Target, the bacterial nucleoid-associated protein BWY75_02974: MQPDFEQIMRSMSKAQEQLMKVQGELSNTVVEGQAGGGAVKITCNGEFSFKSLKIKPEAVDLSDLSMLEDLILAAVNDASRKAKEAGEEKMKSSMSGIPMPPGLF

Starting nanobody, numbered sequentially along its chain: QVQLVESGGGLVQPGGSLRLSCVASGFTSIFTVMNWFRQAPGKEREFVAGVMAGYSRTYYADSVKGRFTVSRDDAKNTVYLQMNSLKPEDTGVYYCKRTDMLTLDALWGQGTQVTVSS

The two are predicted to dock like this:
């Protein structure tokens, strides 16, 4: 009988169960990125599914779209950073104290 | 395609230091574990150190605790293994492994040789 294997398998199962719970919570976590002092705002969830984009009309210069393009990229990157940070915080809080079997993964 | 590329191996005297890098191409989620393994000639591949991407929890084999440090740089998609106070017993090919904790899918690098000899 190998009680080490059974304990290891229970720890893996508990860790996977908790990770699946975290994954479900990320779906429901919405963050907002912005650029240009709020001229461009974009939302996404913790799985990086982008939900909305809002542009203030005063941010649009049709003679030079490169400014708007830069603002959109900056807002996307800001939303992505915030979503990543939210996911890491949920992982840290949810996985605290859960045994993770080193070397088995 | 996702690939792992190790680098930083070499020949070093006992007591010396090396820093290994593992660069991953492609996406790394917070559910990813990045591990270092090593294999000496004629021996089985053994766990050395690892880090979980989601919250940087680190793990070490007893034989390397206090001497090796694993860390990661998410901006470069890179995991490092700082190896200090190297011993001849640390000689081997060092492999990086990436595992998705939700699916258990795993990917191995090709390895980098570390030789510790006087």
């Amino acid at each position: 009988m190998q009680p080490d294997f059974e304990q290891i398998m229970r720890s893996m199962s508990k860790a996977q169960e908790q990770l699946m719970k975290v994954q479900g919570e990320l779906s429901n976590t919405v963050v907002e990125g912005q650029a240009g002092g709020g001229a461009v705002k974009i939302t996404c969830n913790g799985e990086f599914s982008f939900k909305s984009l809002k542009i203030k009309p005063e941010a649009v210069d049709l003679s030079d779209l490169s400014m708007l393009e830069d603002l959109i990229l900056a807002a996307v990157n800001d939303a992505s950073r915030k979503a990543k940070e939210a996911g890491e915080e949920k992982m840290k809080s949810s996985m605290s104290g859960i045994p993770m079997p080193p070397g088995l993964f | 395609q996702v690939q792992l590329v190790e680098s930083g191996g070499g020949l070093v005297q006992p007591g010396g230091s090396l820093r290994l890098s593992c660069v991953a191409s492609g996406f790394t989620s917070i559910f990813t574990v990045m591990n270092w393994f090593r294999q000496a000639p004629g021996k089985e591949r053994e766990f050395v150190a690892g880090v979980m991407a989601g919250y940087s929890r680190t793990y070490y084999a007893d034989s390397v605790k206090g001497r090796f440090t694993v860390s990661r740089d998410d901006a470069k998609n890179t995991v490092y293994l700082q190896m200090n106070s190297l011993k001849p017993e640390d000689t081997g090919v060092y492999y990086c492994k990436r595992t998705d904790m939700l699916t258990l899918d795993a990917l191995w690098g090709q390895g980098t040789q570390v030789t510790v000899s006087s």

All structures and outcomes here are computed rather than measured, and may not reflect real binding.

## Variant 1: position 101

With Met101Phe in place, the binder is predicted to fall far short of the starting design. In CDR3, Met101 lies against target Leu19, Met100 and Phe105, and its backbone hydrogen-bonds to target Gln16. A rigid ring may fit there less easily than flexible methionine, but the variant has no reliable pose to confirm this.

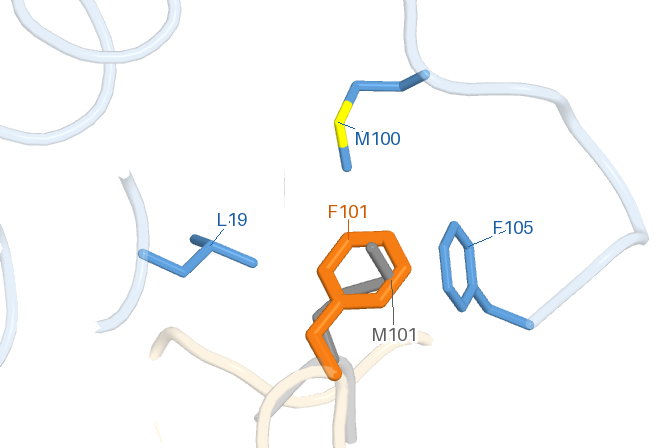
Met101Phe, with the old side chain in gray, the new one in orange, and target Leu19, Met100 and Phe105 in blue. Throughout, dashed lines are the polar contacts of just the one model drawn; a bond that most other predictions lack is treated as absent in the text.

## Variant 2: positions 31, 54 and 99

The Phe31His/Gly54Ser/Thr99Val variant shows poorer predicted binding than the starting design. Originally, Phe31 in CDR1 covers a mostly nonpolar patch of target Leu19, Val22, Gln23, Leu26 and Met91. Binder Gly54 grazes target Glu88 and Met91, and binder Thr99 meets target Phe105. The new complex is too uncertain to show which change matters.

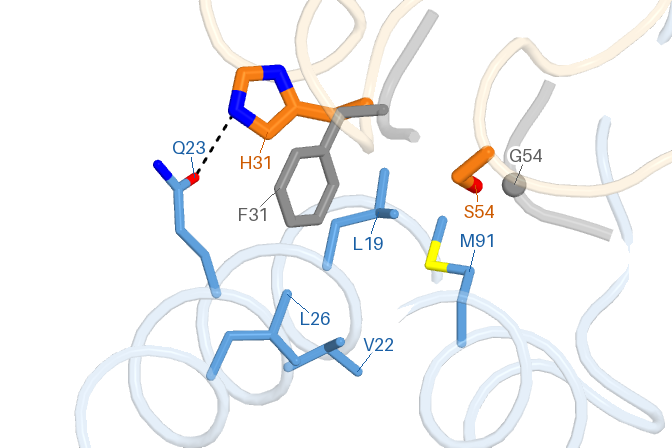
Phe31His and Gly54Ser with target Leu19, Val22, Gln23, Leu26 and Met91.

## Variant 3: positions 35, 55 and 59

In models of the complex, Asn35Thr/Tyr55Leu/Tyr59Gly binds less favorably than the starting design. Binder Asn35 hydrogen-bonds to the backbone of target Phe105. In CDR2, Tyr55 rests on target Met91, Lys92 and Met95, and Tyr59 on target Met100 and Pro102. The replacements may give up some of this contact, though no dependable pose emerges.

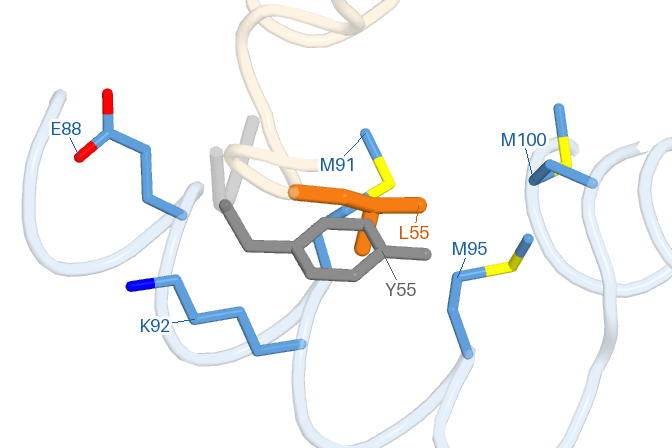
Tyr55Leu with target Glu88, Met91, Lys92, Met95 and Met100.

## Variant 4: position 53

The CDR2 change Ala53Ile leaves predicted binding about as it is. Alanine makes no steady contact, and isoleucine only brushes target Glu88. Binder Arg57 loses its hydrogen bond to the backbone of target Ile98, without an evident net cost. The change is not kept.

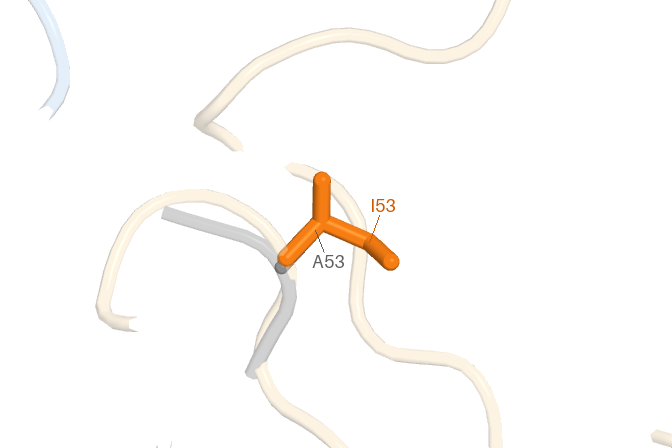
Ala53Ile, with no target residue near enough to draw.

## Variant 5: positions 31, 35 and 104

With Phe31Leu/Asn35His/Leu104Phe introduced, predicted affinity falls far below that of the starting design. The changes affect both the binder's ring on the patch around target Leu26 and two of its contacts with target Phe105. The variant cannot be placed with confidence, so the cause stays open.

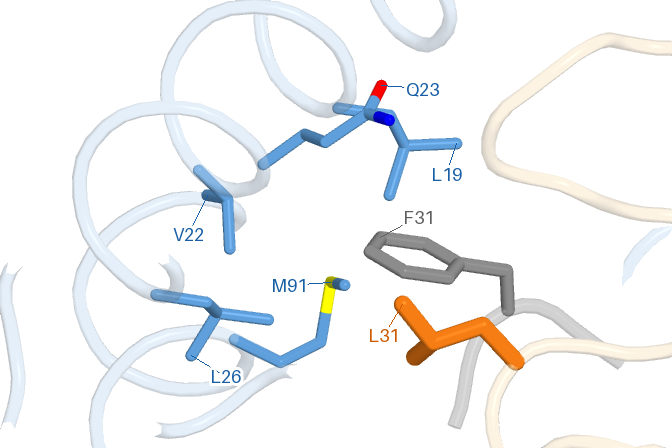
Phe31Leu with target Leu19, Val22, Gln23, Leu26 and Met91.

## Variant 6: position 55

With Tyr55Ile in place, the binder is expected to roughly match the starting design, which remains the best design so far. Isoleucine keeps the contacts with target Met91 and Lys92 but not Met95, suggesting that the ring is dispensable here.

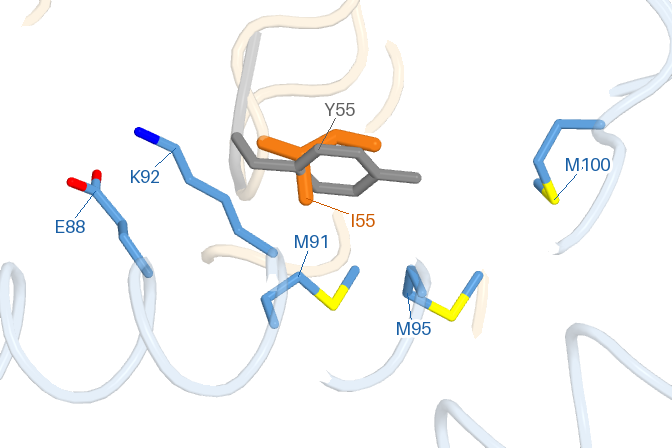
Tyr55Ile with target Glu88, Met91, Lys92, Met95 and Met100.

## Variant 7: positions 35, 59 and 104

The Asn35Gln/Tyr59Phe/Leu104Ala variant shows poorer computed binding than the starting design. Of two binder side chains that hold target Phe105, Asn35 is lengthened and Leu104 shortened, while the ring against target Met100 and Pro102 loses its hydroxyl. There is no trustworthy pose, and the effects cannot be separated.

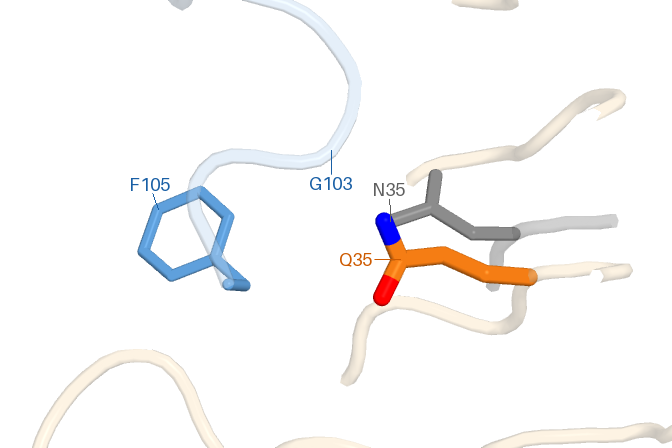
Asn35Gln with target Gly103 and Phe105.

## Variant 8: positions 31, 57 and 101

When modelled with the target, Phe31Tyr/Arg57Tyr/Met101Ile binds less favorably than the starting design. All three CDRs change, including two residues that touch target Leu19 and the arginine that bonds to the backbone of target Ile98. Their new contacts are uncertain, and no single change can be blamed.

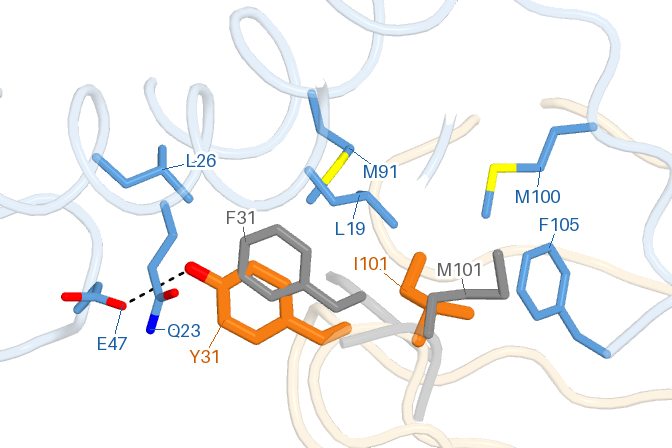
Phe31Tyr and Met101Ile with target Leu19, Gln23, Leu26, Glu47, Met91, Met100 and Phe105.

## Variant 9: position 59

The CDR2 change Tyr59Phe strengthens predicted binding and gives the new best design so far. Both rings lie against target Met100 and Pro102, nonpolar neighbors that plausibly suit a ring without a hydroxyl. Elsewhere, binder Val33 gains contact with target Phe105, and binder Met101 loses contact with target Met100. Variant 7's loss therefore probably involves its other changes.

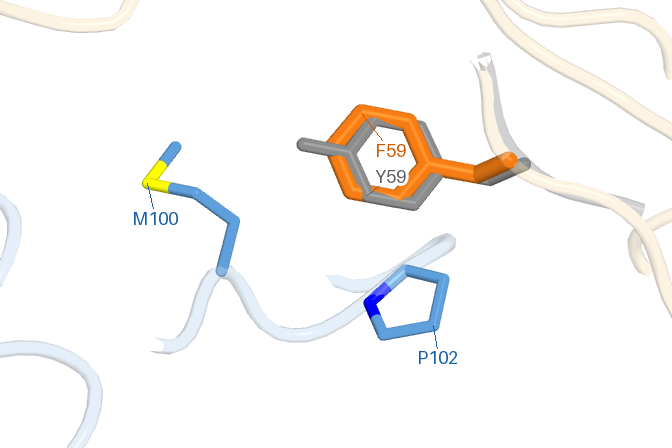
Tyr59Phe with target Met100 and Pro102.

## Variant 10: position 31

With Phe31Tyr introduced into the Phe59 design, predicted affinity drops sharply. The change adds a hydroxyl to the ring covering target Leu19, Val22, Gln23, Leu26 and Met91. An enclosed hydroxyl generally needs a hydrogen-bond partner and may lack one in this design, though the pose is too uncertain to tell.

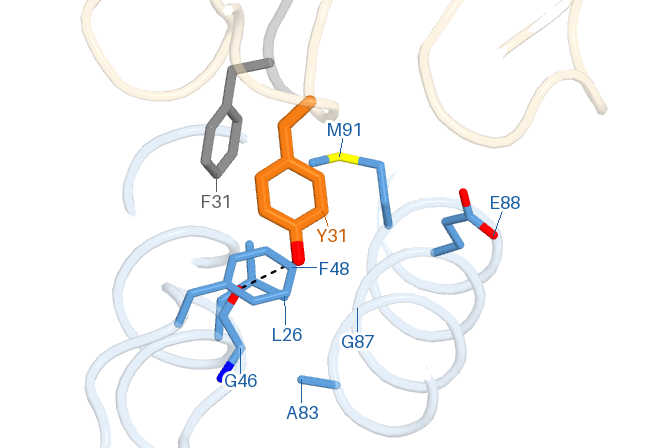
Phe31Tyr with target Leu26, Gly46, Phe48, Ala83, Gly87, Glu88 and Met91.

## Variant 11: positions 53, 55 and 56

With Ala53Ile/Tyr55Gly/Ser56Gly in place, the binder is predicted to outbind the best design so far, and all three changes carry forward. The new residues touch little: Ile53 grazes target Glu88 as alanine does, Gly55 trades tyrosine's packing for light contact with target Glu88, Met91 and Lys92, and position 56 still has no steady partner.

The gains appear elsewhere. Binder Met52 reaches target Met95, binder Leu104 reaches target Met12, and binder Arg72 recovers the starting design's salt bridge to target Glu88, although binder Phe59 leaves target Pro102. The glycines may let CDR2 settle differently, but the credit belongs to the set.

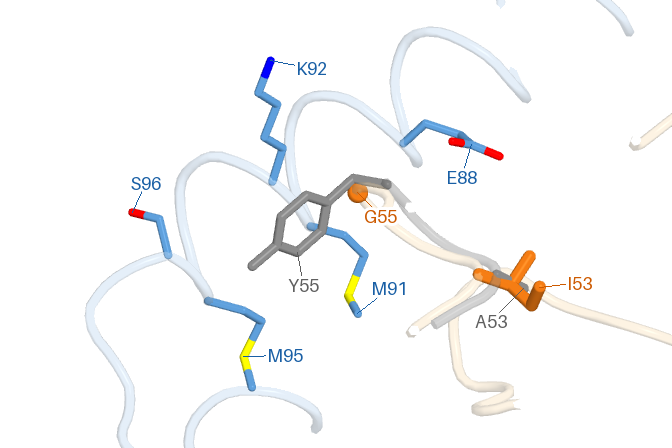
Tyr55Gly and Ala53Ile with target Glu88, Met91, Lys92, Met95 and Ser96.

## Variant 12: position 102

The Leu102Ser variant shows far poorer predicted binding than the best design so far. In CDR3, Leu102 sits against Leu19, Met20 and Gln23 on a target helix, with a backbone hydrogen bond to target Gln16. Serine merely skims target Gln23, and binder Val33 and Leu104 lose target Phe105 and Met12, respectively. Although binder Met101 regains target Met100, a small polar residue seems unable to replace leucine's cover of the helix.

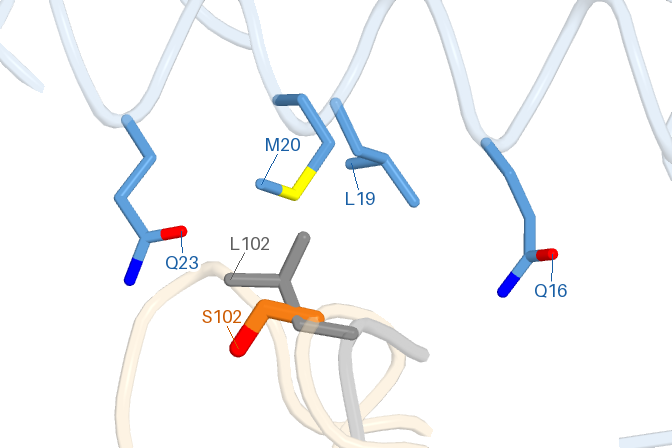
Leu102Ser with target Gln16, Leu19, Met20 and Gln23.

## Variant 13: position 31

In the modelled complex, Phe31Tyr binds more favorably than the best design so far and is kept. The ring retains target Gln23 and Met91, gives up Leu19, Val22 and Leu26, and gains a hydrogen bond to target Glu47. Binder Leu104 picks up target Gln16, while binder Leu102 loses target Gln23.

The same change does very poorly in variant 10, and only Ala53Ile/Tyr55Gly/Ser56Gly separates the two. The altered CDR2 may let the binder sit where the hydroxyl can pair with the target's carboxylate.

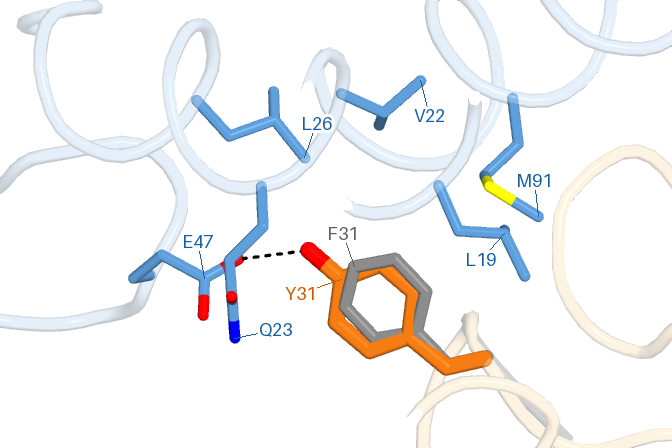
Phe31Tyr with target Leu19, Val22, Gln23, Leu26, Glu47 and Met91.

## Variant 14: position 57

The CDR2 change Arg57Tyr weakens predicted binding relative to the best design so far. Arginine hydrogen-bonds to the target backbone at Met95 and Ile98 and lies along target Met100. Tyrosine instead bonds to the target backbone at Lys92 and Ser96 and rests on Met95, while contacts shift in all three CDRs. Arginine's reach and multiple donors probably suit this target loop better.

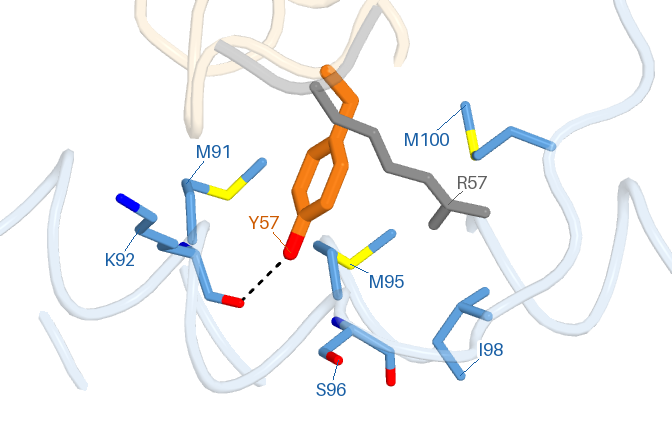
Arg57Tyr with target Met91, Lys92, Met95, Ser96, Ile98 and Met100.

## Variant 15: position 30

With Ile30Val introduced, predicted affinity holds about steady, and the best design so far keeps Ile30. Valine preserves the contacts with target Gly87 and Met91 and adds target Glu88, so isoleucine's extra carbon seems to matter little.

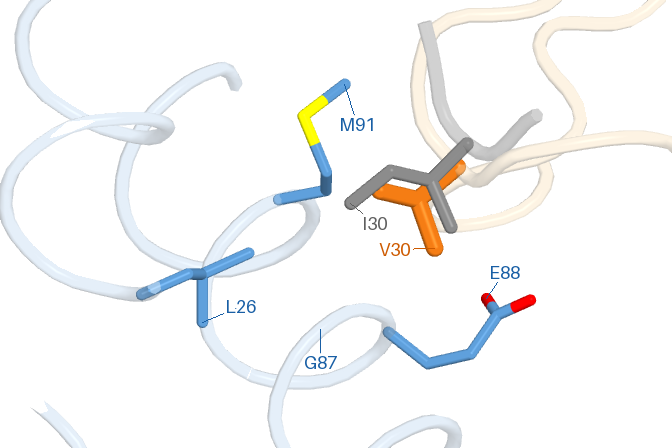
Ile30Val with target Leu26, Gly87, Glu88 and Met91.

## Variant 16: positions 31, 55 and 59

With Tyr31Phe/Gly55Tyr/Phe59Tyr in place, the binder is predicted to greatly underperform the best design so far. Binder Phe31 recovers its broad nonpolar contact but cannot bond to target Glu47. Binder Tyr55 meets target Lys92 in place of glycine's backbone hydrogen bond to target Glu88, and position 59 stays on target Met100. Binder Arg57 also loses its bonds to the target backbone. The lost hydrogen bonds may together outweigh the added packing.

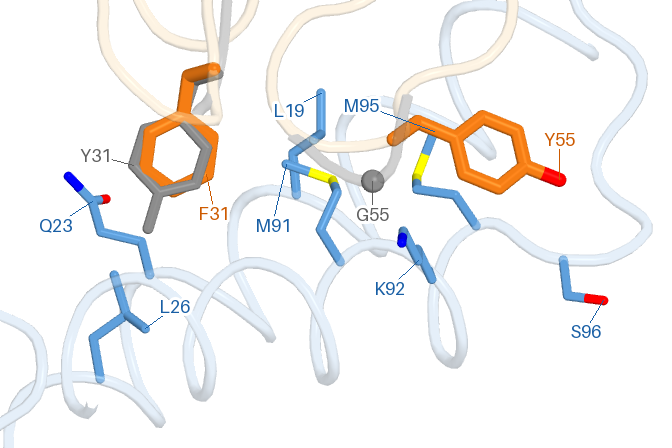
Tyr31Phe and Gly55Tyr with target Leu19, Gln23, Leu26, Met91, Lys92, Met95 and Ser96.

## Variant 17: positions 31, 55 and 57

The Tyr31Phe/Gly55Tyr/Arg57Gly variant shows far poorer computed binding than the best design so far. Hydrogen bonds to target Glu47 and Glu88 again give way to packing, and binder Gly57 keeps none of arginine's contacts. Binder Met52, Phe59 and Met101 lose their holds on target Met95, Met100 and Gln16, respectively. The damage looks widespread and cannot be assigned to one change.

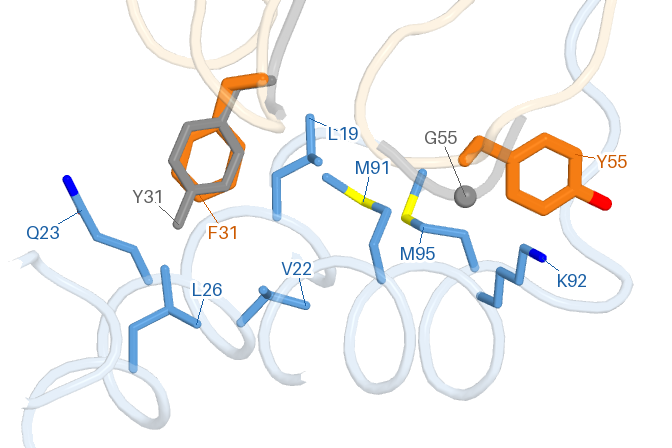
Tyr31Phe and Gly55Tyr with target Leu19, Val22, Gln23, Leu26, Met91, Lys92 and Met95.

## The final design

The best design overall is variant 13, which carries Phe31Tyr/Ala53Ile/Tyr55Gly/Ser56Gly/Tyr59Phe. It is predicted to bind far better than the starting design, with moderate confidence in the interface.

Final sequence: QVQLVESGGGLVQPGGSLRLSCVASGFTSIYTVMNWFRQAPGKEREFVAGVMIGGGRTFYADSVKGRFTVSRDDAKNTVYLQMNSLKPEDTGVYYCKRTDMLTLDALWGQGTQVTVSS

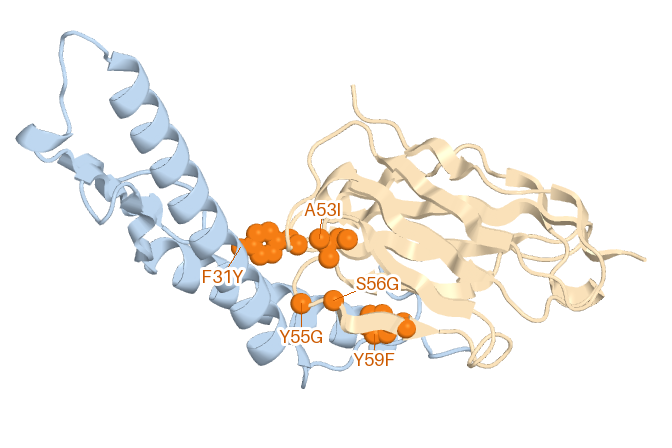
The final complex, with the target in pale blue, the binder in pale orange and the changed side chains as orange spheres.

## What the predictions favor

The predictions favor nonpolar CDR3 side chains against the target helix bearing Met12, Gln16, Leu19 and Met20, supplied by binder Met101, Leu102 and Leu104. Target Phe105 is held by packing from binder Val33, Thr99, Met101 and Leu104, and by hydrogen bonds from binder Asn35 and Lys97 to its backbone. Framework Arg72 and Asp74 form salt bridges with target Glu88 and Lys84. Of these binder positions, only 101 and 102 are tested alone.

In CDR2, the predictions favor arginine at 57 to reach the target backbone, phenylalanine at 59 against target Met100, and Ile53, Gly55 and Gly56 as a set. With that set present, binder position 31 prefers a tyrosine that bonds to target Glu47, and position 30 accepts isoleucine or valine.

The predictions argue against phenylalanine at binder position 101, serine at 102, tyrosine at 57, and tyrosine at 31 without the accompanying CDR2 set.